The target was a DUF1499 domain-containing protein from Algihabitans.

Target sequence: MILDLQNLTPPKKPNWHLVVPSGWAHTHAQARAPRFDVPLDILREALVAVAAEEPRCHLLALDKDARQAEFEQKSGLFGFPDRIVVEFVPLGNGASTLALYSYAVKGYWDLGVNRKRLERWLAALPAQIATLLSEEAPQVD

Starting minibinder sequence: MMEEIYRLVGNPEYVEKLKRFAEKYGEELVRRFYRILLRAYREGRLPREDFGVVLLKLLQHYVEENQ

Structure prediction before any mutation:
């Protein structure tokens, strides 16, 4: 497990943003993630594709047992790192959702960067999902 | 004022980044954001150890928003 997002107590610095599934009882979350009518594997592939299109963004870790991925995105001018931890959550009946936590590794203030990032990533997910669904994958043998 | 800024920032790597920034974008921009942060610092809302990083991030954010 990369981070326990369900029980996370973020730092008291304004340098993070946390989005969680609507079904989680979380007192620190700043927003709720939508439901996606796709299996967890498709949602994970879409999220990885969204992150891969981001400038200076790299996958750091994938924990299959915890259904978590970790990314790092560095700023363009000075190279300051932000980290993004995502947990993929199955909802049953072929649906899924996710939790996302984006935070600055250094610095007291993030100037809204982490909120804007997660809003941008969430907004890009439907298009990536549609792309994946339109691509024909080989049938599982 | 730039010497005052560099002394407060302290960290040689961050001071070098500030000097390069000032050379490219002008000292006035550095002084502007320094004054904003200095208030938070004097009020105890910004730890000294974070001053340089936050100043650099403010300057970076400004440049990126005005592209």
């Amino acid at each position: 497990m990369i981070l326990d997002l369900q029980n996370l107590t973020p730092p008291k610095k304004p340098n993070w943003h946390l989005v969680v599934p609507s079904g989680w009882a979380h007192t620190h979350a700043q927003a709720r993630a939508p439901r996606f009518d796709v299996p967890l594997d498709i949602l994970r592939e879409a999220l990885v594709a969204v992150a891969a299109e981001e400038p200076r963004c790299h996958l750091l870790a994938l924990d299959k047992d915890a259904r978590q991925a970790e990314f790092e995105q560095k700023s363009g001018l000075f190279g300051f790192p932000d980290r993004i931890v995502v947990e993929f959550v199955p909802l049953g009946n072929g649906a899924s959702t996710l939790a996302l936590y984006s935070y600055a590794v250094k610095g007291y203030w993030d100037l809204g960067v982490n909120r804007k990032r997660l809003e941008r990533w969430l907004a890009a997910l439907p298009a990536q999902i549609a792309t994946l669904l339109s691509e024909e994958a080989p049938q599982v043998d | 004022m730039m010497e005052e800024i560099y002394r407060l920032v302290g960290n040689p790597e961050y001071v070098e980044k500030l000097k390069r920034f000032a050379e490219k974008y002008g000292e006035e921009l550095v002084r502007r954001f320094y004054r904003i942060l200095l208030r938070a610092y004097r009020e105890g809302r910004l730890p000294r150890e974070d001053f340089g990083v936050v100043l650099l991030k403010l300057l970076q954010h400004y440049v990126e928003e005005n592209q």

All structures and binding effects were computed rather than measured, and may be mistaken.

## Candidate 1

The starting binder received K to R at position 24 (helix 2) and Q to E at position 60 (helix 4). It had no reliable pose from which to read the original contacts. The predicted consequence was improved binding, and this candidate became the reference, the design on which further substitutions were made and judged.

Binder E60 lay against target S75, L77 and F78, hydrogen bonding to the serine and to the backbone of the other two, while binder R24 made no lasting contact. A carboxylate suits a loop offering hydroxyl and backbone NH donors, so E60 was the likelier contributor, although the substitutions were not separated.

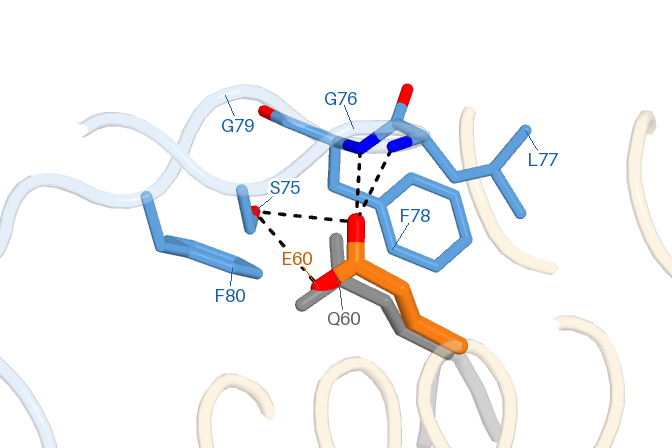
Q to E at position 60 beside target S75 to F80, with the old side chain gray, the new one orange and target residues blue. These views use one predicted model apiece and draw its polar contacts as dashes; the text follows the consensus of the predictions, so the two can differ.

## Candidate 2

F to H at position 33 altered a helix 3 residue with no persistent target contact. In the prediction, it seemed to help binding, and it was carried into the reference. Binder H33 did not engage the target either, so the contacts left the gain unexplained.

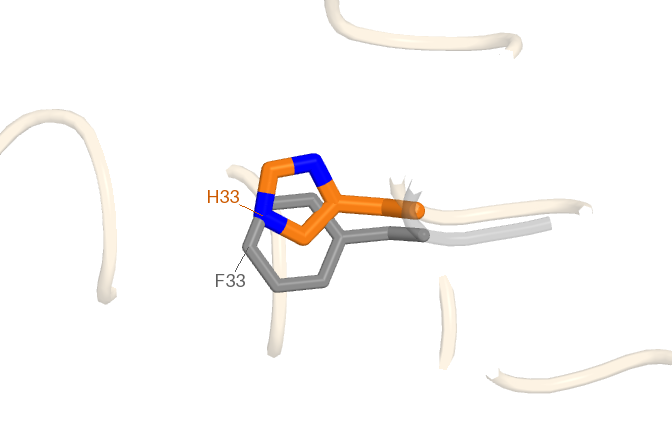
F to H at position 33, with no target residue near enough to draw.

## Candidate 3

K to M at position 57 replaced a helix 4 lysine that rested on target F80 and hydrogen bonded to the backbone of target K106. Incorporating it was predicted to reduce affinity greatly, and the reference stood. Methionine kept the F80 contact but lost the hydrogen bond, suggesting that the lysine's amino group mattered beyond its hydrocarbon stem.

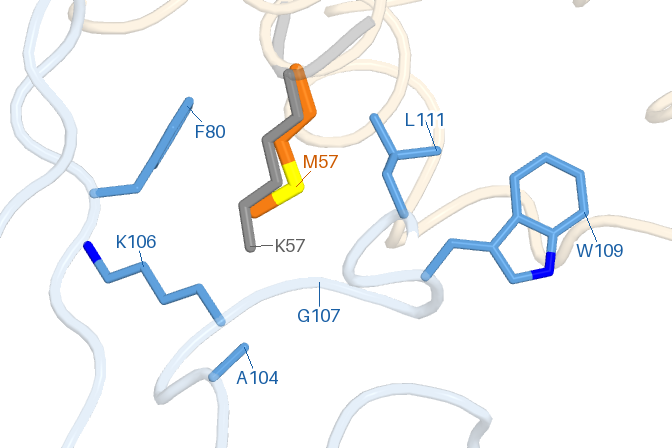
K to M at position 57, near target F80, K106 and G107.

## Candidate 4

E to D at position 60 shortened the side chain that hydrogen bonded to target S75 and the backbone of L77 and F78. According to the model, this likely diminished binding severely, and glutamate was retained.

Aspartate kept those bonds and added the backbone of target G76. Elsewhere, binder V53 lost target G107, binder H61 moved from target L111 to V113, and binder V63 met target L77. The shorter side chain may have reached the loop only by drawing helix 4 into a poorer position.

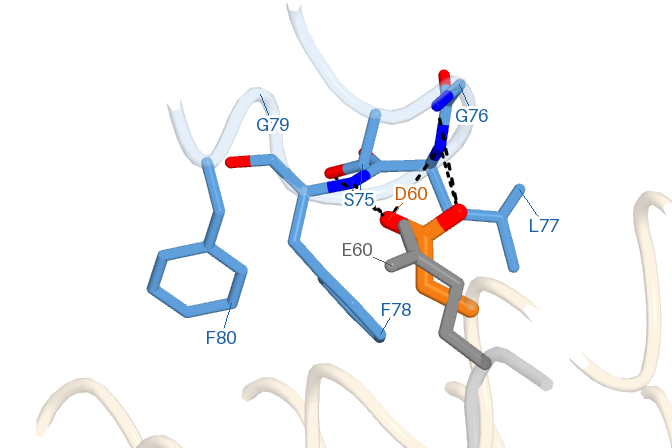
E to D at position 60, beside target S75, G76, L77 and F78.

## Candidate 5

P to V at position 47 changed a binder loop residue that leaned on target Y108. Taken on its own, it appeared to disfavor modelled binding and was dropped. Valine had no stable target contact, and binder D50 lost its contact with target G107. Proline's rigid ring probably both supported the tyrosine and shaped the approach to helix 4.

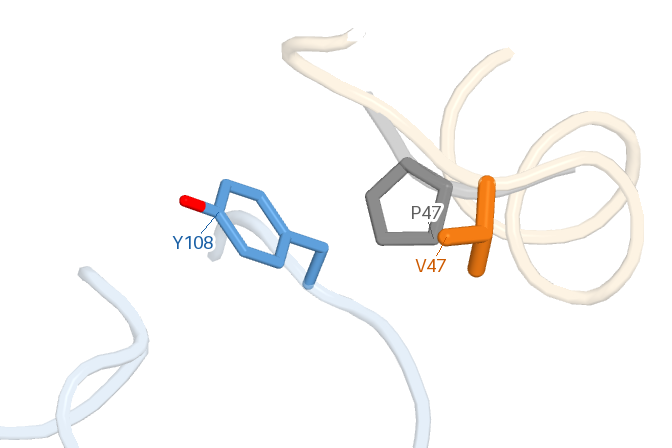
P to V at position 47, with target Y108.

## Candidate 6

L to F at position 37 (helix 3) accompanied L to A at position 56 (helix 4). Binder L37 had touched target W109, and binder L56 target F78 and F80. With this pair, affinity was expected to fall sharply, and neither was kept.

Binder F37 lost steady contact with the target, whereas A56 still met both phenylalanines and binder V63 gained target L77. Alanine plausibly filled the space beside the rings less well, but a penalty from F37 could not be excluded.

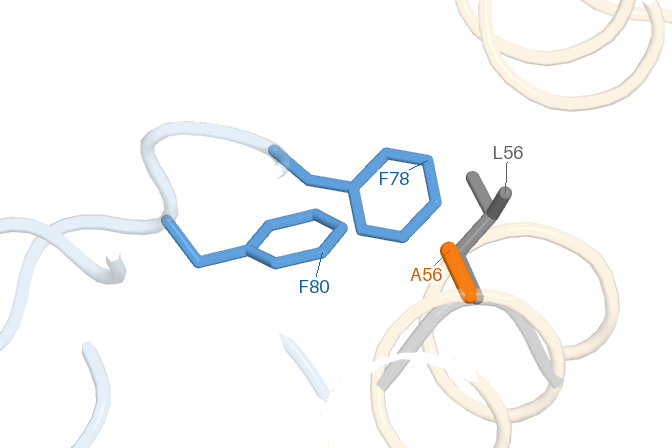
L to A at position 56, with target F78 and F80.

## Candidate 7

F to M at position 21 (helix 2) was combined with E to K at position 60. Both original residues lay against target L77 and F78, and the glutamate also hydrogen bonded there and to target S75. The computed consequence was much worse binding, leaving the reference unchanged.

The binder could no longer be placed with confidence. Lysine's inability to accept the loop's hydrogen bonds was a possible cause, as was the loss of aromatic packing.

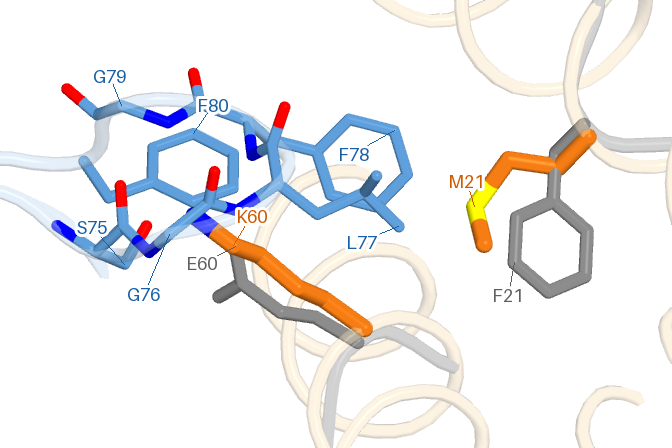
E to K at position 60 and F to M at position 21, overlaid on the reference pose beside target S75 to F80.

## Candidate 8

E to T at position 60 exchanged only the glutamate bonded to target S75, L77 and F78. It seemed to hurt predicted binding badly and was not adopted. No dependable pose emerged. Threonine, short and neutral, presumably supplied neither the reach nor the charge suited to this loop.

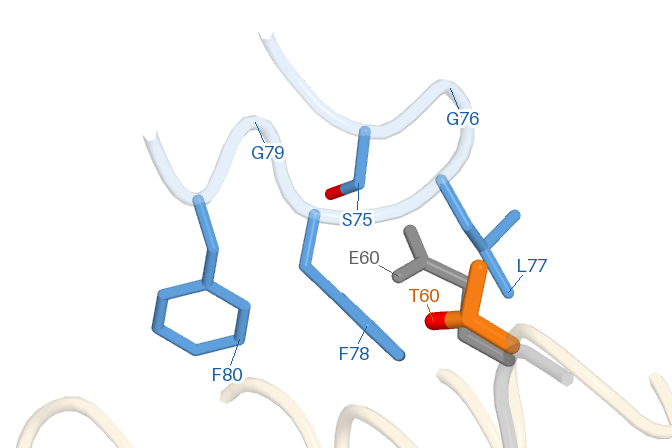
E to T at position 60, near target S75, L77 and F78.

## Candidate 9

F to A at position 21 was paired with L to F at position 56. Binder F21 had contacted target L77 and F78, and binder L56 target F78 and F80. Incorporating both was predicted to lower affinity substantially, and the reference remained.

The binding geometry became uncertain. Removing a ring at one site and adding one at another may have left both a gap and crowding around target F78, though neither effect was isolated.

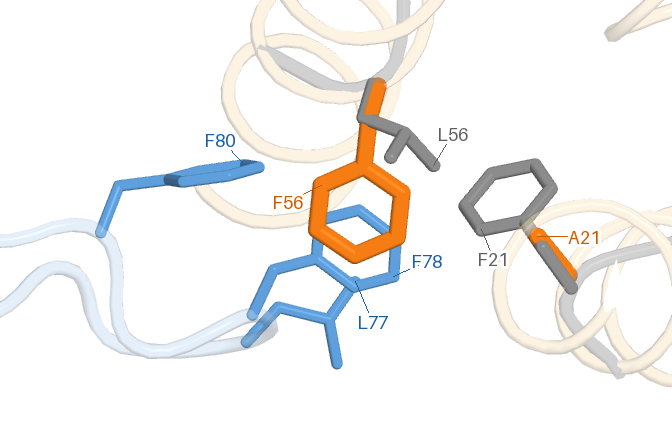
L to F at position 56 and F to A at position 21, overlaid on the reference pose with target L77, F78 and F80.

## Candidate 10

L to A at position 37 trimmed the leucine touching target W109. By the model's account, this likely had little effect on binding, and the reference kept leucine. Alanine no longer held the contact, which therefore looked dispensable. This pointed tentatively to position 56 in candidate 6, although phenylalanine at 37 could have carried its own cost.

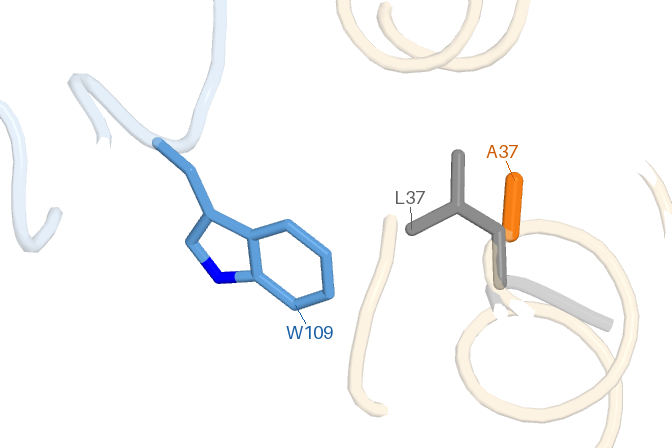
L to A at position 37, with target W109.

## Candidate 11

R to K at position 24 and E to Q at position 60 restored two starting residues. Binder R24 had no consistent partner, while E60 bonded to target S75, L77 and F78. Taken together, they appeared to disfavor computed binding strongly and were discarded.

Binder K24 likewise stayed unengaged. Glutamine kept hydrogen bonds to target S75 and the F78 backbone, but not the L77 backbone. Its neutral amide was probably a poorer acceptor than a carboxylate of similar reach.

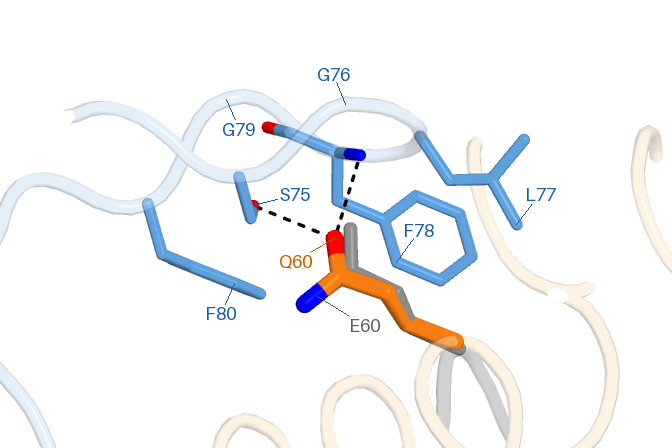
E to Q at position 60, beside target S75, L77 and F78.

## Candidate 12

P to I at position 47 replaced the proline resting against target Y108. With this substitution, affinity was expected to decrease steeply, so proline stayed. Isoleucine found no lasting partner, binder L46 lost target Y108, and binder D50 lost target G107. As with valine, hydrophobicity apparently could not make up for the loop shape set by proline.

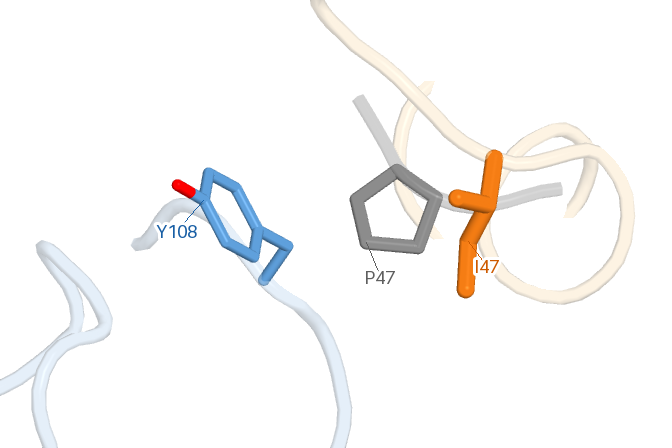
P to I at position 47, with target Y108.

## Candidate 13

K to H at position 57 changed the lysine that spanned target F80 and the K106 backbone. The modelled consequence was far weaker binding, and lysine was retained. No trustworthy pose was obtained. Together with the methionine result, this suggested a need for both length and a terminal hydrogen-bond donor.

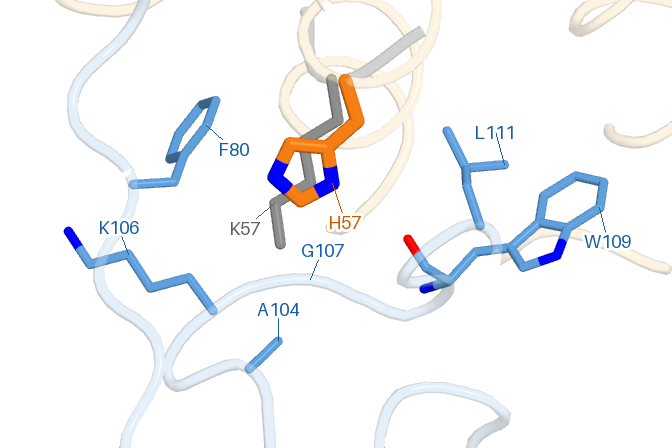
K to H at position 57, near target F80, K106 and G107.

## Candidate 14

Y to W at position 14 enlarged a helix 2 residue that sat against target F80. It seemed to hurt binding in the model and was set aside. Tryptophan only grazed target F80 and K106, although binder D50 gained a salt bridge to target K13. The larger ring probably fitted less closely than tyrosine.

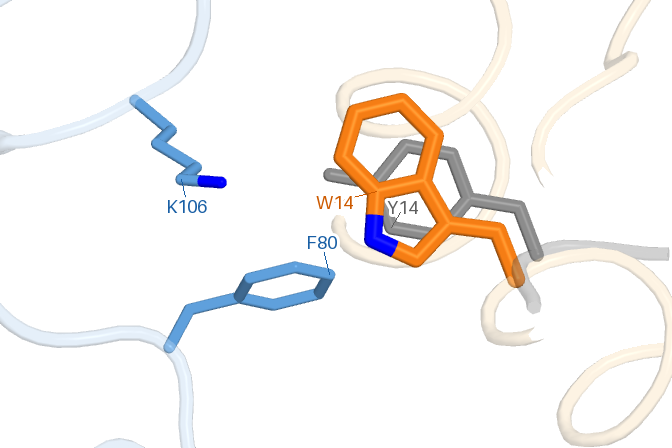
Y to W at position 14, with target F80 and K106.

## Candidate 15

V to M at position 54 lengthened a helix 4 residue that touched target W109. Incorporating it was predicted to boost affinity greatly, and it joined R24, H33 and E60 in the new reference.

Methionine extended across target G107, Y108 and W109. In addition, binder L46 reached target W109, and binder D50 formed a salt bridge with target K13. The flexible nonpolar chain likely filled space along this aromatic loop that valine could not reach.

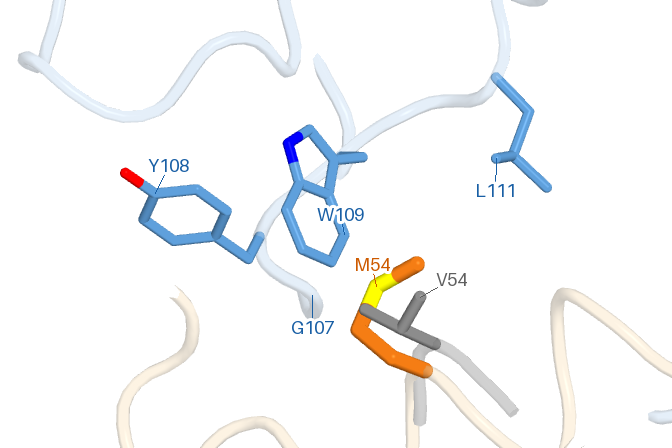
V to M at position 54, among target G107, Y108, W109 and L111.

## Candidate 16

D to F at position 50 replaced a helix 4 aspartate that paired with target K13 and contacted G107 and Y108. From the model's standpoint, binding likely changed little, and the reference kept aspartate. Phenylalanine lay against the same residues without the salt bridge. Either added packing offset that loss, or the bridge contributed little.

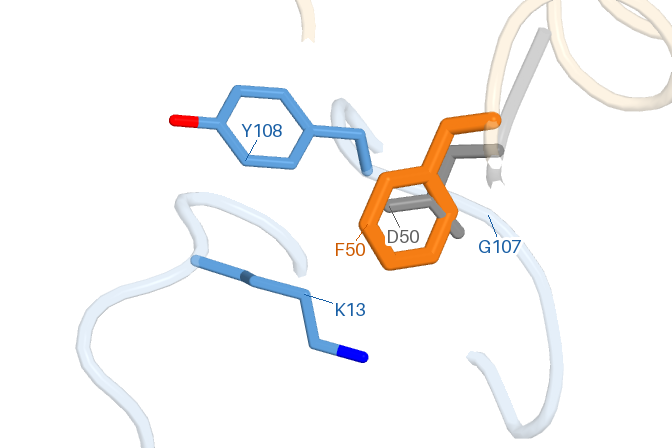
D to F at position 50, with target K13, G107 and Y108.

## Candidate 17

L to V at position 58 came with E to K at position 60, both in helix 4. Binder L58 had touched target L111, and binder E60 had bonded to target S75, L77 and F78. Jointly, they appeared to disfavor predicted binding and were not carried forward.

Valine scarcely reached target L111, while lysine stayed against the loop without hydrogen bonds. Losing the carboxylate was a plausible cause given earlier candidates, but reduced packing may have contributed.

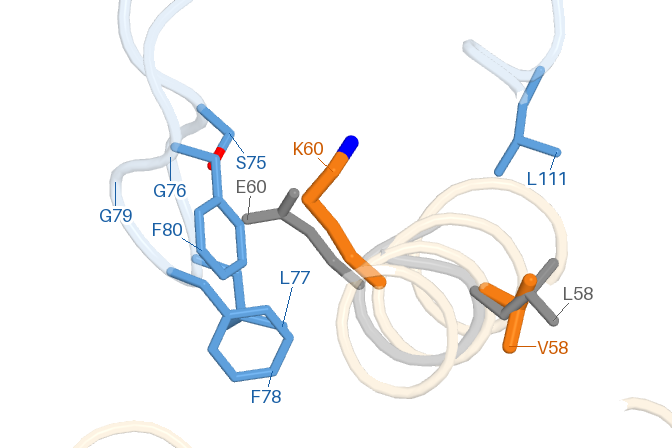
E to K at position 60 and L to V at position 58, with target S75 to F80 and L111.

## Candidate 18

Y to R at position 14 and K to A at position 19 both altered helix 2. The tyrosine had contacted target F80, whereas the lysine had no regular partner. With both in place, affinity was expected to decrease, and the reference stood.

Binder R14 lay near the similarly positive target K106, binder A19 remained unengaged, and binder D50 lost target G107. Charge repulsion and lost aromatic packing offered the likeliest explanation, though position 19 was not tested alone.

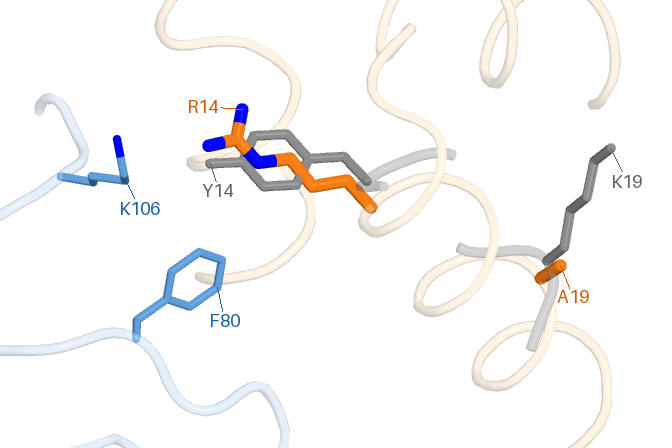
Y to R at position 14 and K to A at position 19, with target F80 and K106.

## Candidate 19

D to E at position 50 was combined with M to E at position 54. The aspartate had engaged target K13, G107 and Y108, and the methionine had covered target G107 to W109. The predicted consequence was much poorer binding, and neither was kept.

Binder E50 preserved the salt bridge and packing. Binder E54 kept its neighbors and added hydrogen bonds to the target Y108 and W109 backbone, while binder Y14 lost target F80. Partly burying a charge at position 54 may have cost more than those bonds returned, although the substitutions were not separated.

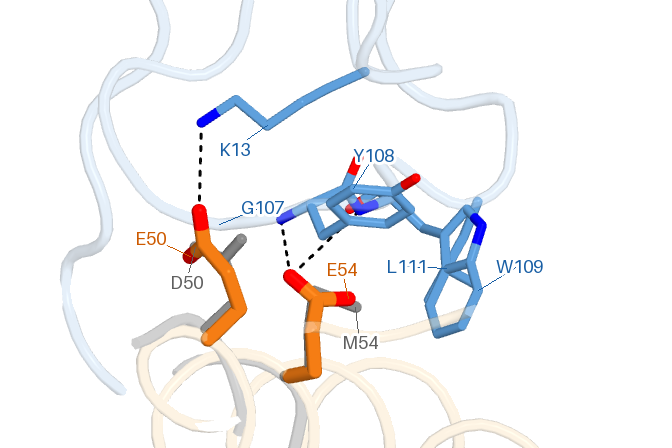
M to E at position 54 and D to E at position 50, with target K13, G107, Y108 and W109.

## Final design and target preferences

Candidate 15 was the best overall, with far better predicted binding than the start and a confidently modelled interface. It carried K to R at position 24, F to H at position 33, V to M at position 54 and Q to E at position 60.

Final sequence: MMEEIYRLVGNPEYVEKLKRFAERYGEELVRRHYRILLRAYREGRLPREDFGVMLLKLLEHYVEENQ

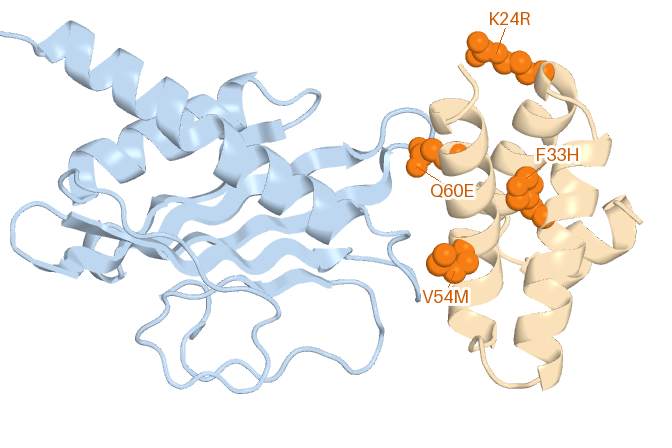
The final complex, with the target pale blue, the binder pale orange and side chains differing from the start as orange spheres.

The predictions favored an interface built on binder helix 4: glutamate at 60 to accept hydrogen bonds from target S75, L77 and F78, lysine at 57 to cross target F80 and reach the K106 backbone, and a long nonpolar methionine at 54 against target G107 to W109. They also favored proline at binder position 47 against target Y108 and tyrosine at 14 against target F80. Paired substitutions gave less direct support for keeping hydrophobic binder F21, L56 and L58 against target L77, F78, F80 and L111. Histidine at binder position 33 was preferred for no evident reason, while alanine at 37 and phenylalanine at 50 were tolerated.

On the binder, the predictions disfavored shortening or neutralizing E60, replacing K57, putting branched residues at 47 and enlarging Y14. Positive charge at 14 or 60 and negative charge at 54 also fared poorly, though only in pairs. Additional hydrogen bonds did not by themselves improve predicted binding, which appeared to depend more on matching each side chain's reach and polarity to its site.